Minibinder designs against a Saccharibacteria DUF4304 domain-containing protein

The starting design was a 78-residue minibinder that rested two helices against a loop of its target, a DUF4304 domain-containing protein from unclassified Candidatus Saccharibacteria (the sequence may be one domain of the protein). All structures and binding effects here were predicted by computation, and none was measured.

Target: MQSYEEVAREVDGIVDSMGEHIDGNIKKIVIALRMAGFPTSSSCEGHTNWGLPYPWVEVYALEQEGVAWKKTNNLERKKMQSFIEDFNKSHKANHHLLLQNIGIFGAFRLQNVTWDQNAEADLDKLLDYQKEMDSFAEFIFQKLEANN

Starting design: MKRELTEMEKMVEDETIEKLKENGGKLRVGKMPEDLAADFRIVLGQSTEPAIAELVKNFENVEVVKDKDDGFTYLKLV

Backbone model:
């Protein structure tokens, strides 16, 4: 398992096709997921004026040739679902976190809301969702430390 | 001239044609449906727009067209 410092340095170096680094309000969960071994591929902190009004992290595990990636992504999805279930058992607040399937090859997004193109943006809700992502990241950090 | 598509790439071709038909035969490359955009990234391991440019040149019945009036790039059924 890579250290927090190693993973944080790698995450700070990630740049998308537009030259943008990973958003500040999604960075902690991206680090936590990568430390847990999830191959994050894309992420966003959410926006009230454009795009999706909630944070999300896309996960895709395609490291094998042929058609085996479907099996690999199913395993990653089950692993993350287990983390979410354990998190929900230990927290009494809102249980928004879900896994949204994306595309036809088994990729999924960790997000706080089922996609709805008609959803109204709400800054207070966005900040709450970002806080839930941070709480989930902290839960993951604690779980990884306990297994060492 | 067109290289042979892999099985995954053929699946993306079929998905692209289906989405084009659902959208009047035309899709703006910069505003693709999220599911379709993700599948282009997945199949080629690249950012969305480079992946579209690399793969669509090998599709049958789909062309890439730059509209000179608005400056945007579109996928279009042939």

The target loop presented Gly103, Ile104 and Phe105. From the binder's first helix, Met8 lay against target Trp69 and Phe105, Met11 against Ile104 and Phe105, Val12 against Phe105, and Glu15 against Ile104. From its second helix, Asp35 and Asp39 hydrogen-bonded to the backbone of target Gly103 and Ile104, respectively, while Ile42 and Val43 covered Phe105 and Ile42 also reached Tyr60. Binder Glu34 formed a salt bridge with target Arg109, and binder Arg41 formed one with target Glu58.

Each design was compared with the parent sequence, meaning the best one up to that point. All mutations were in the binder.

M11F/E15F/D39V/S47Q scored far below the parent sequence and could not be placed reliably on the target. Two bulky rings replaced side chains that had lain against target Ile104, and valine could not supply Asp39's side-chain hydrogen bond. Either crowding or the lost bond may have mattered. Binder Ser47 had only grazed the target.

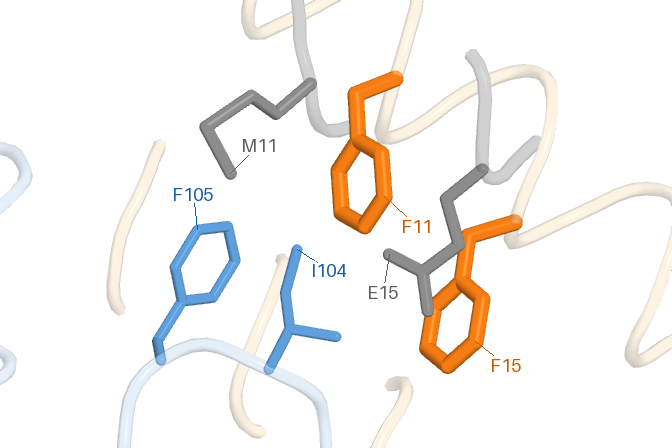
M11F and E15F beside target Ile104 and Phe105, with old side chains in gray, new ones in orange and target residues in blue. These views use one predicted model apiece and draw its polar contacts as dashes; some don't hold up in repeat predictions, and the text doesn't count them.

K2P/M8L/M11E/D39A was predicted to be strongly deleterious, with no dependable binding mode. Binder Lys2 had made no steady contact, but the other three positions all bordered target Phe105. The design put a charge into that greasy patch and removed the carboxylate that had held the loop backbone.

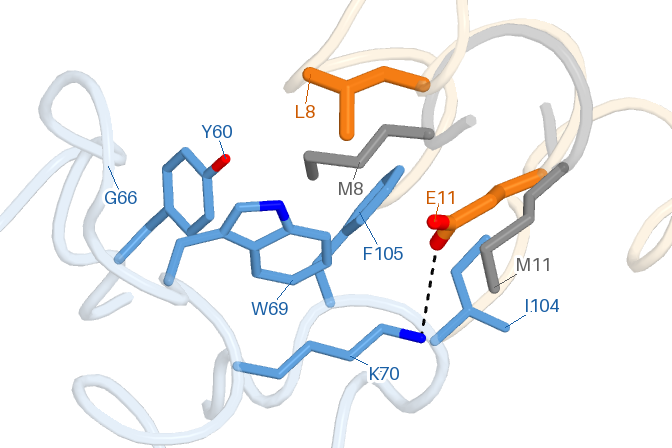
M8L and M11E with target Trp69, Lys70, Ile104 and Phe105.

D35W/I42K also scored far below the parent sequence, and its position on the target was uncertain. Tryptophan replaced a small hydrogen-bonding residue at target Gly103, and lysine brought a charge to where Ile42 had met target Tyr60 and Phe105. Burying a charge among aromatic rings can be costly, though the two mutations were not separated.

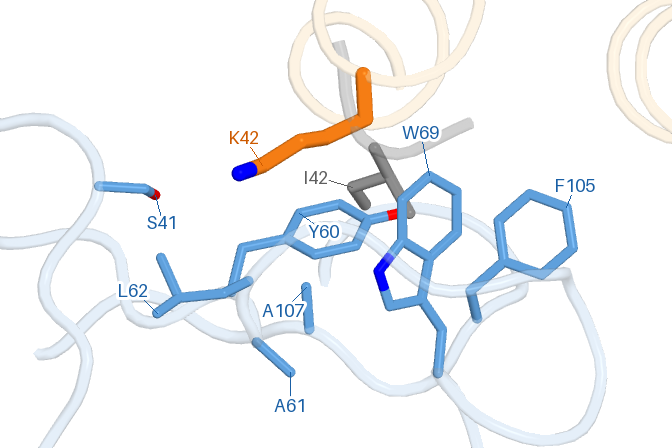
I42K among target Tyr60, Trp69, Phe105 and Ala107.

For M8L/E34H/A38P/S47F, the predicted effect was strongly deleterious and no clear complex emerged. Leucine changed the shape of the side chain against target Trp69 and Phe105, and histidine gave up the salt bridge to target Arg109. Proline, which lacks a backbone NH, may also have distorted the second helix.

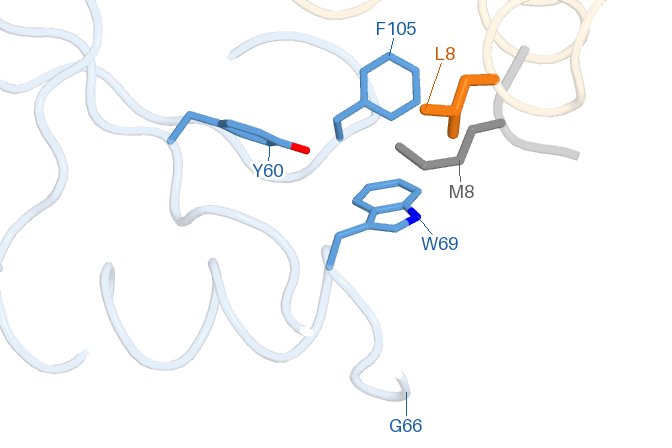
M8L near target Tyr60, Gly66, Trp69 and Phe105.

M11F/D35W/D39Q scored far below the parent sequence, again without a trustworthy placement. Both aspartates that had bonded to the target loop's backbone were replaced by larger residues, and a ring was added beside target Ile104 and Phe105. The close fit around the loop may have left little room for this bulk.

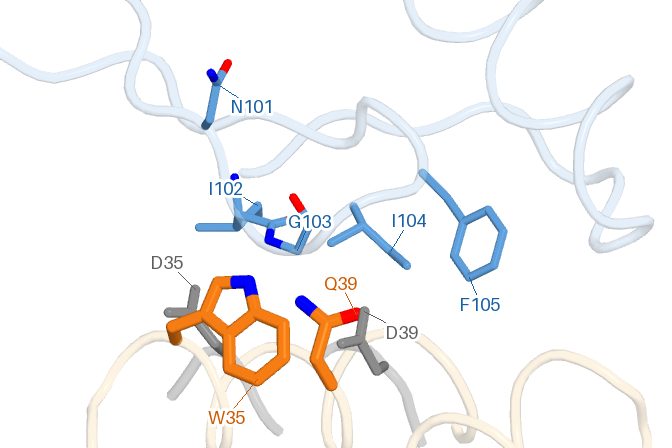
D35W and D39Q along the target loop from Asn101 to Phe105.

E15K/A38L/D39K/V43Q was predicted to be strongly deleterious and left the docking unresolved. It reversed two charges near target Ile104, enlarged binder Ala38, and made a hydrophobic contact with target Phe105 polar. Lysine cannot accept a hydrogen bond from a backbone NH as aspartate can, which was one plausible cost.

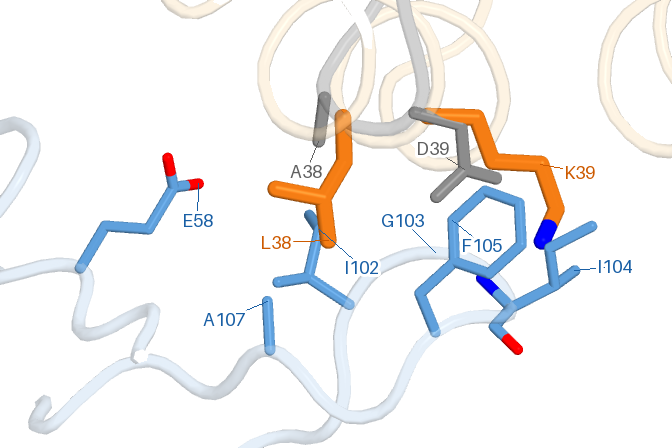
D39K and A38L, overlaid on the parent's pose, with target Glu58, Ile102, Gly103, Ile104 and Phe105.

With E15R/D35N/A38Q, the design scored far below the parent sequence and had no reliable orientation. Arginine reversed the charge beside target Ile104, and glutamine lengthened a side chain that had only brushed target Glu58 and Ile102. Asparagine preserved the size and hydrogen-bonding ability of binder Asp35. The earlier contacts did not single out a cause.

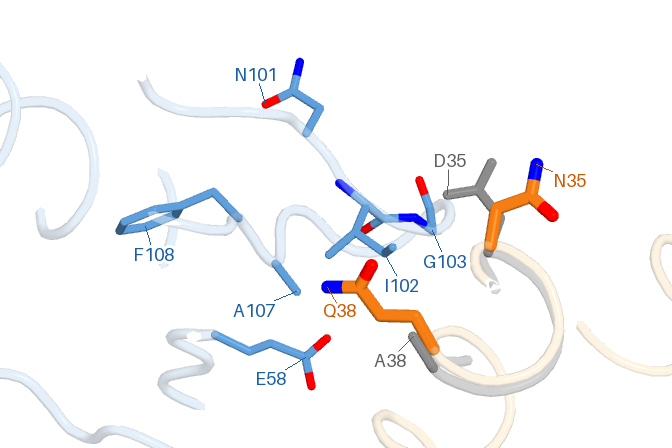
D35N and A38Q, overlaid on the parent's pose, near target Glu58, Asn101, Ile102 and Gly103.

E7V/E15L/D35N/R41F was likewise predicted to be strongly deleterious, with no well-defined complex. Binder Glu7 had had no steady partner, Glu15 had touched target Ile104, and Asp35 had bonded to target Gly103. Phenylalanine at position 41 could not keep the salt bridge to target Glu58, but its share of the result was unknown.

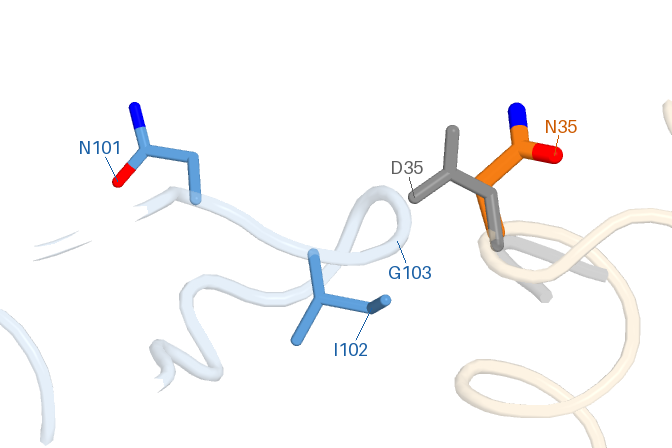
D35N, overlaid on the parent's pose, beside target Asn101, Ile102 and Gly103.

M11R/D39S/R41Q scored far below the parent sequence and could not be docked with confidence. It put a charge against target Ile104 and Phe105, shortened the side chain that had reached the Ile104 backbone, and removed the charge paired with target Glu58.

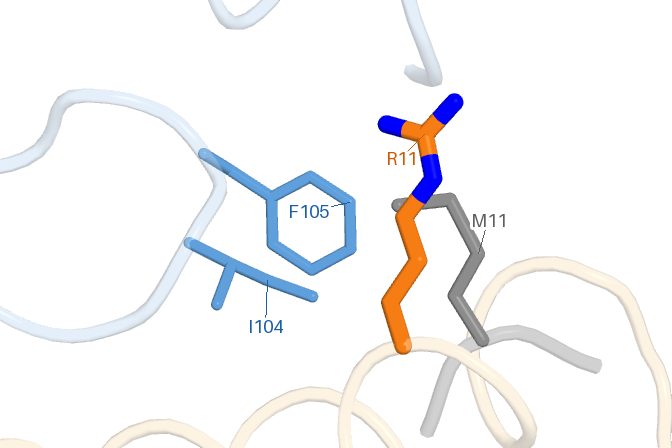
M11R next to target Ile104 and Phe105.

M11E/D39N was predicted to be deleterious, although it kept a defined pose. Binder Glu11 formed a salt bridge with target Lys70 and still touched Phe105, but no longer Ile104. Asn39 retained the backbone hydrogen bond, while its packing shifted from target Phe105 to Ile104. Binder Asp35 also stopped packing against Gly103. The new ion pair apparently did not make up for the altered fit around the loop.

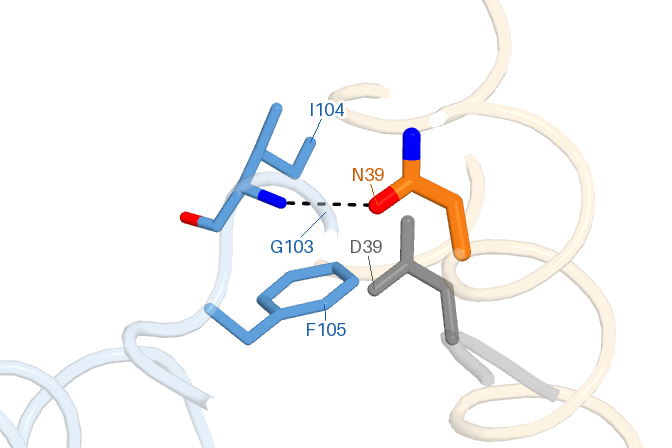
D39N with target Gly103, Ile104 and Phe105.

E34R/D35N scored above the parent sequence. Binder Arg34 gave up the salt bridge to target Arg109 and lay against Trp115 instead, a common pairing for arginine and an aromatic ring. Asn35 kept the hydrogen bond to the Gly103 backbone and also touched Trp115. Reaching this tryptophan may explain the gain, and the result suggested that D35N alone had not doomed the earlier designs containing it. Both mutations were carried forward.

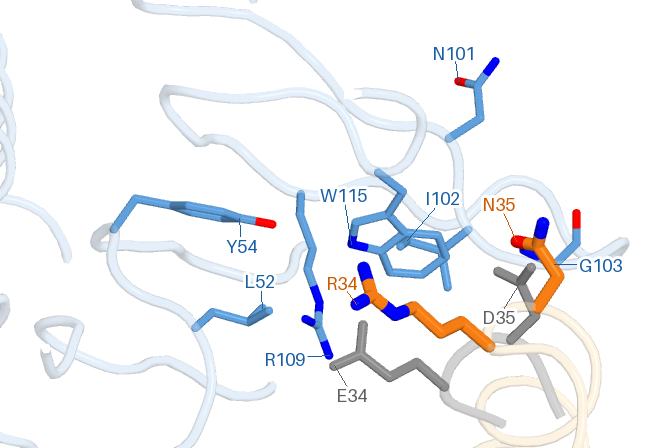
D35N and E34R with target Ile102, Gly103, Arg109 and Trp115.

E15Q/Q46K scored below the new parent sequence. Binder Gln15 lay against target Ile104 just as glutamate had, position 46 had no steady contact before or after, and binder Met8 gained a contact with target Gly66. These contacts did not explain the decline, though both mutations made the binder more positive.

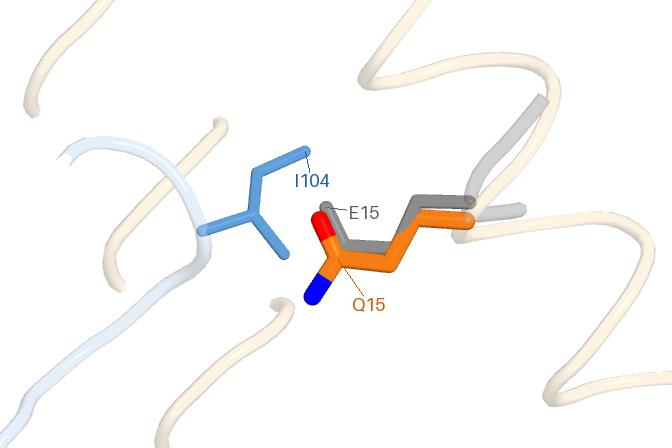
E15Q beside target Ile104.

M8S/R41K/I42Y/G45K was predicted to be beneficial. Binder Ile42 had touched target Tyr60 and Trp69 in the parent. Tyr42 kept both, extended to Ile102 and Ala107, and both packed against and hydrogen-bonded to Glu58. Binder Lys41 only grazed Glu58, so the salt bridge was gone, along with Arg41's proximity to the like-charged target Arg109. Lys45 made no steady contact.

On the first helix, Ser8 lost methionine's contact with target Trp69 but stayed against Phe105 and hydrogen-bonded to Glu65 and the Gly66 backbone. Binder Thr6 and Glu7 also bonded to Glu65, while Asn35 lost touch with Trp115. The smaller serine may have let the helix approach this second target loop as tyrosine filled the aromatic pocket. All four mutations were kept, with no way to divide the credit.

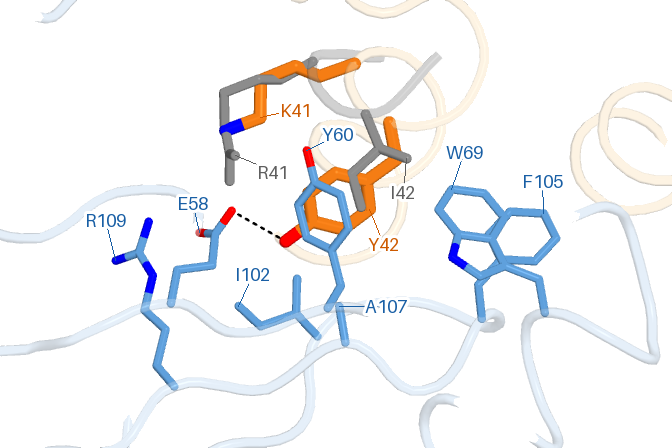
I42Y and R41K with target Glu58, Tyr60, Trp69, Ile102, Ala107 and Arg109.

M11K/Y42D scored far below the parent sequence, and the complex was no longer well defined. Lysine replaced the methionine lying against target Gly66 and Phe105. Aspartate removed the ring from the pocket and would have put a negative charge near target Glu58, a plausible reason for much of the loss.

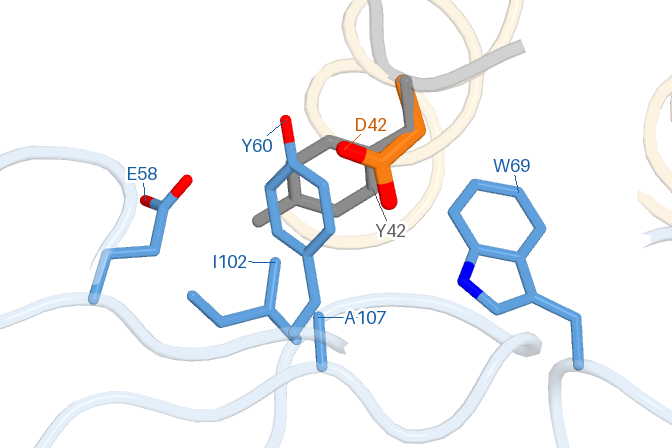
Y42D, overlaid on the parent's pose, among target Glu58, Tyr60, Trp69, Ile102 and Ala107.

The prediction for E15D/A38L was strongly deleterious, even though the binder stayed docked. Binder Asp15 still touched target Ile104, and Leu38 merely brushed Trp115 where alanine had brushed Ile102. Binder Asp39 gained packing against Ile104, and Tyr42 lost it with Ala107. Such modest shifts did not account for so large a drop.

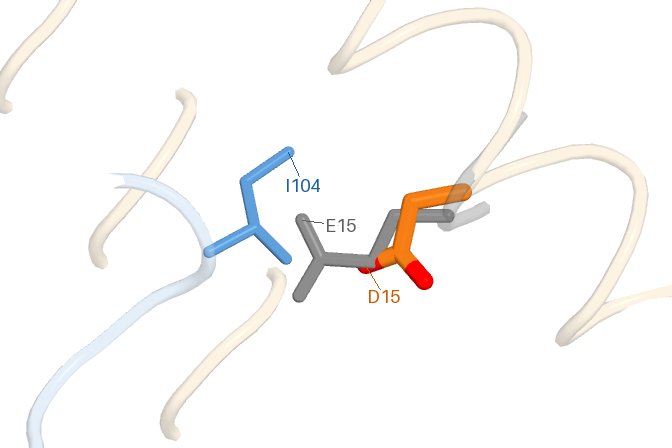
E15D beside target Ile104.

A38F/Q46Y/K68E scored above the parent sequence. Where alanine had hardly reached target Ile102, binder Phe38 settled against Ile102, Arg109 and Trp115. Binder Tyr42 stopped packing against Glu58 but kept its hydrogen bond. Positions 46 and 68 had no steady contact before or after, so the flat ring filling an open space was the likeliest source of the gain, although it was not tested alone. All three mutations were carried forward.

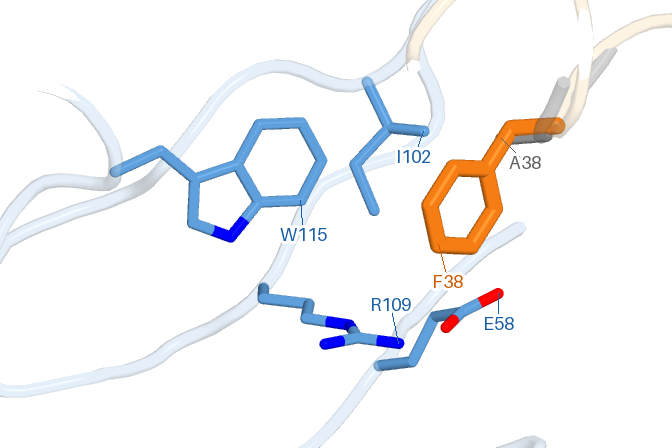
A38F with target Glu58, Ile102, Arg109 and Trp115.

N35E/K41N/V43M was predicted to be deleterious. The longer binder Glu35 lay against target Ile102 and Gly103 but lost the backbone hydrogen bond. Asn41 lost lysine's faint contact with Glu58, and Met43 touched Phe105 as valine had. Binder Glu7 also lost a hydrogen bond to the target Val67 backbone. The missing bonds may explain the decline, and the parent sequence was retained.

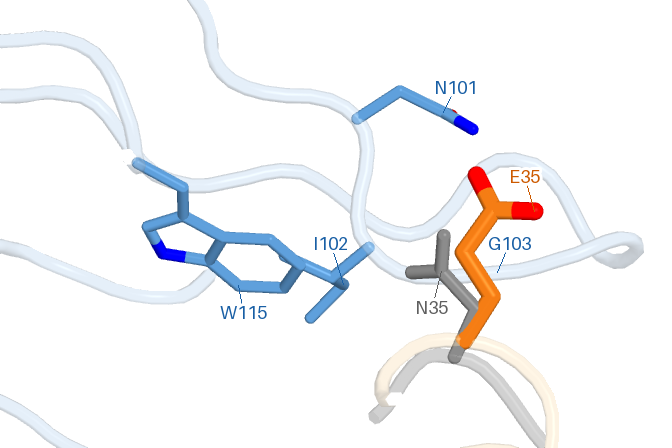
N35E beside target Asn101, Ile102, Gly103 and Trp115.

The best design overall combined E34R/D35N, M8S/R41K/I42Y/G45K and A38F/Q46Y/K68E. It scored far above the starting design, and its interface was predicted with confidence.

Final design: MKRELTESEKMVEDETIEKLKENGGKLRVGKMPRNLAFDFKYVLKYSTEPAIAELVKNFENVEVVKDEDDGFTYLKLV

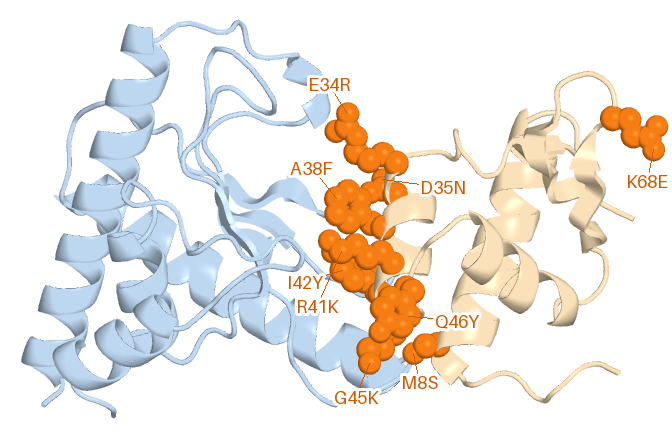
The final complex, with the target in pale blue, the binder in pale orange and side chains that differ from the start as orange spheres.

The predictions favored a binder that enclosed target Phe105 with nonpolar side chains, here Met11, Val12 and Val43, and held the neighboring loop backbone with short polar ones, Asn35 at Gly103 and Asp39 at Ile104. Around that core, they favored tyrosine at binder position 42, filling the target's Tyr60 and Trp69 pocket and bonding to Glu58, and phenylalanine at 38 with arginine at 34 against target Trp115. A small hydroxyl-bearing residue at position 8, together with Thr6 and Glu7, suited the target loop at Glu65 and Gly66. Neither original salt bridge was needed in the best design.

The predictions argued against charge at binder positions 11 and 42, longer side chains at 35, and replacing Glu15 or Asp39. Every design with such a change scored below its parent, but each carried other mutations too, so these cautions rested on patterns across designs rather than on isolated tests.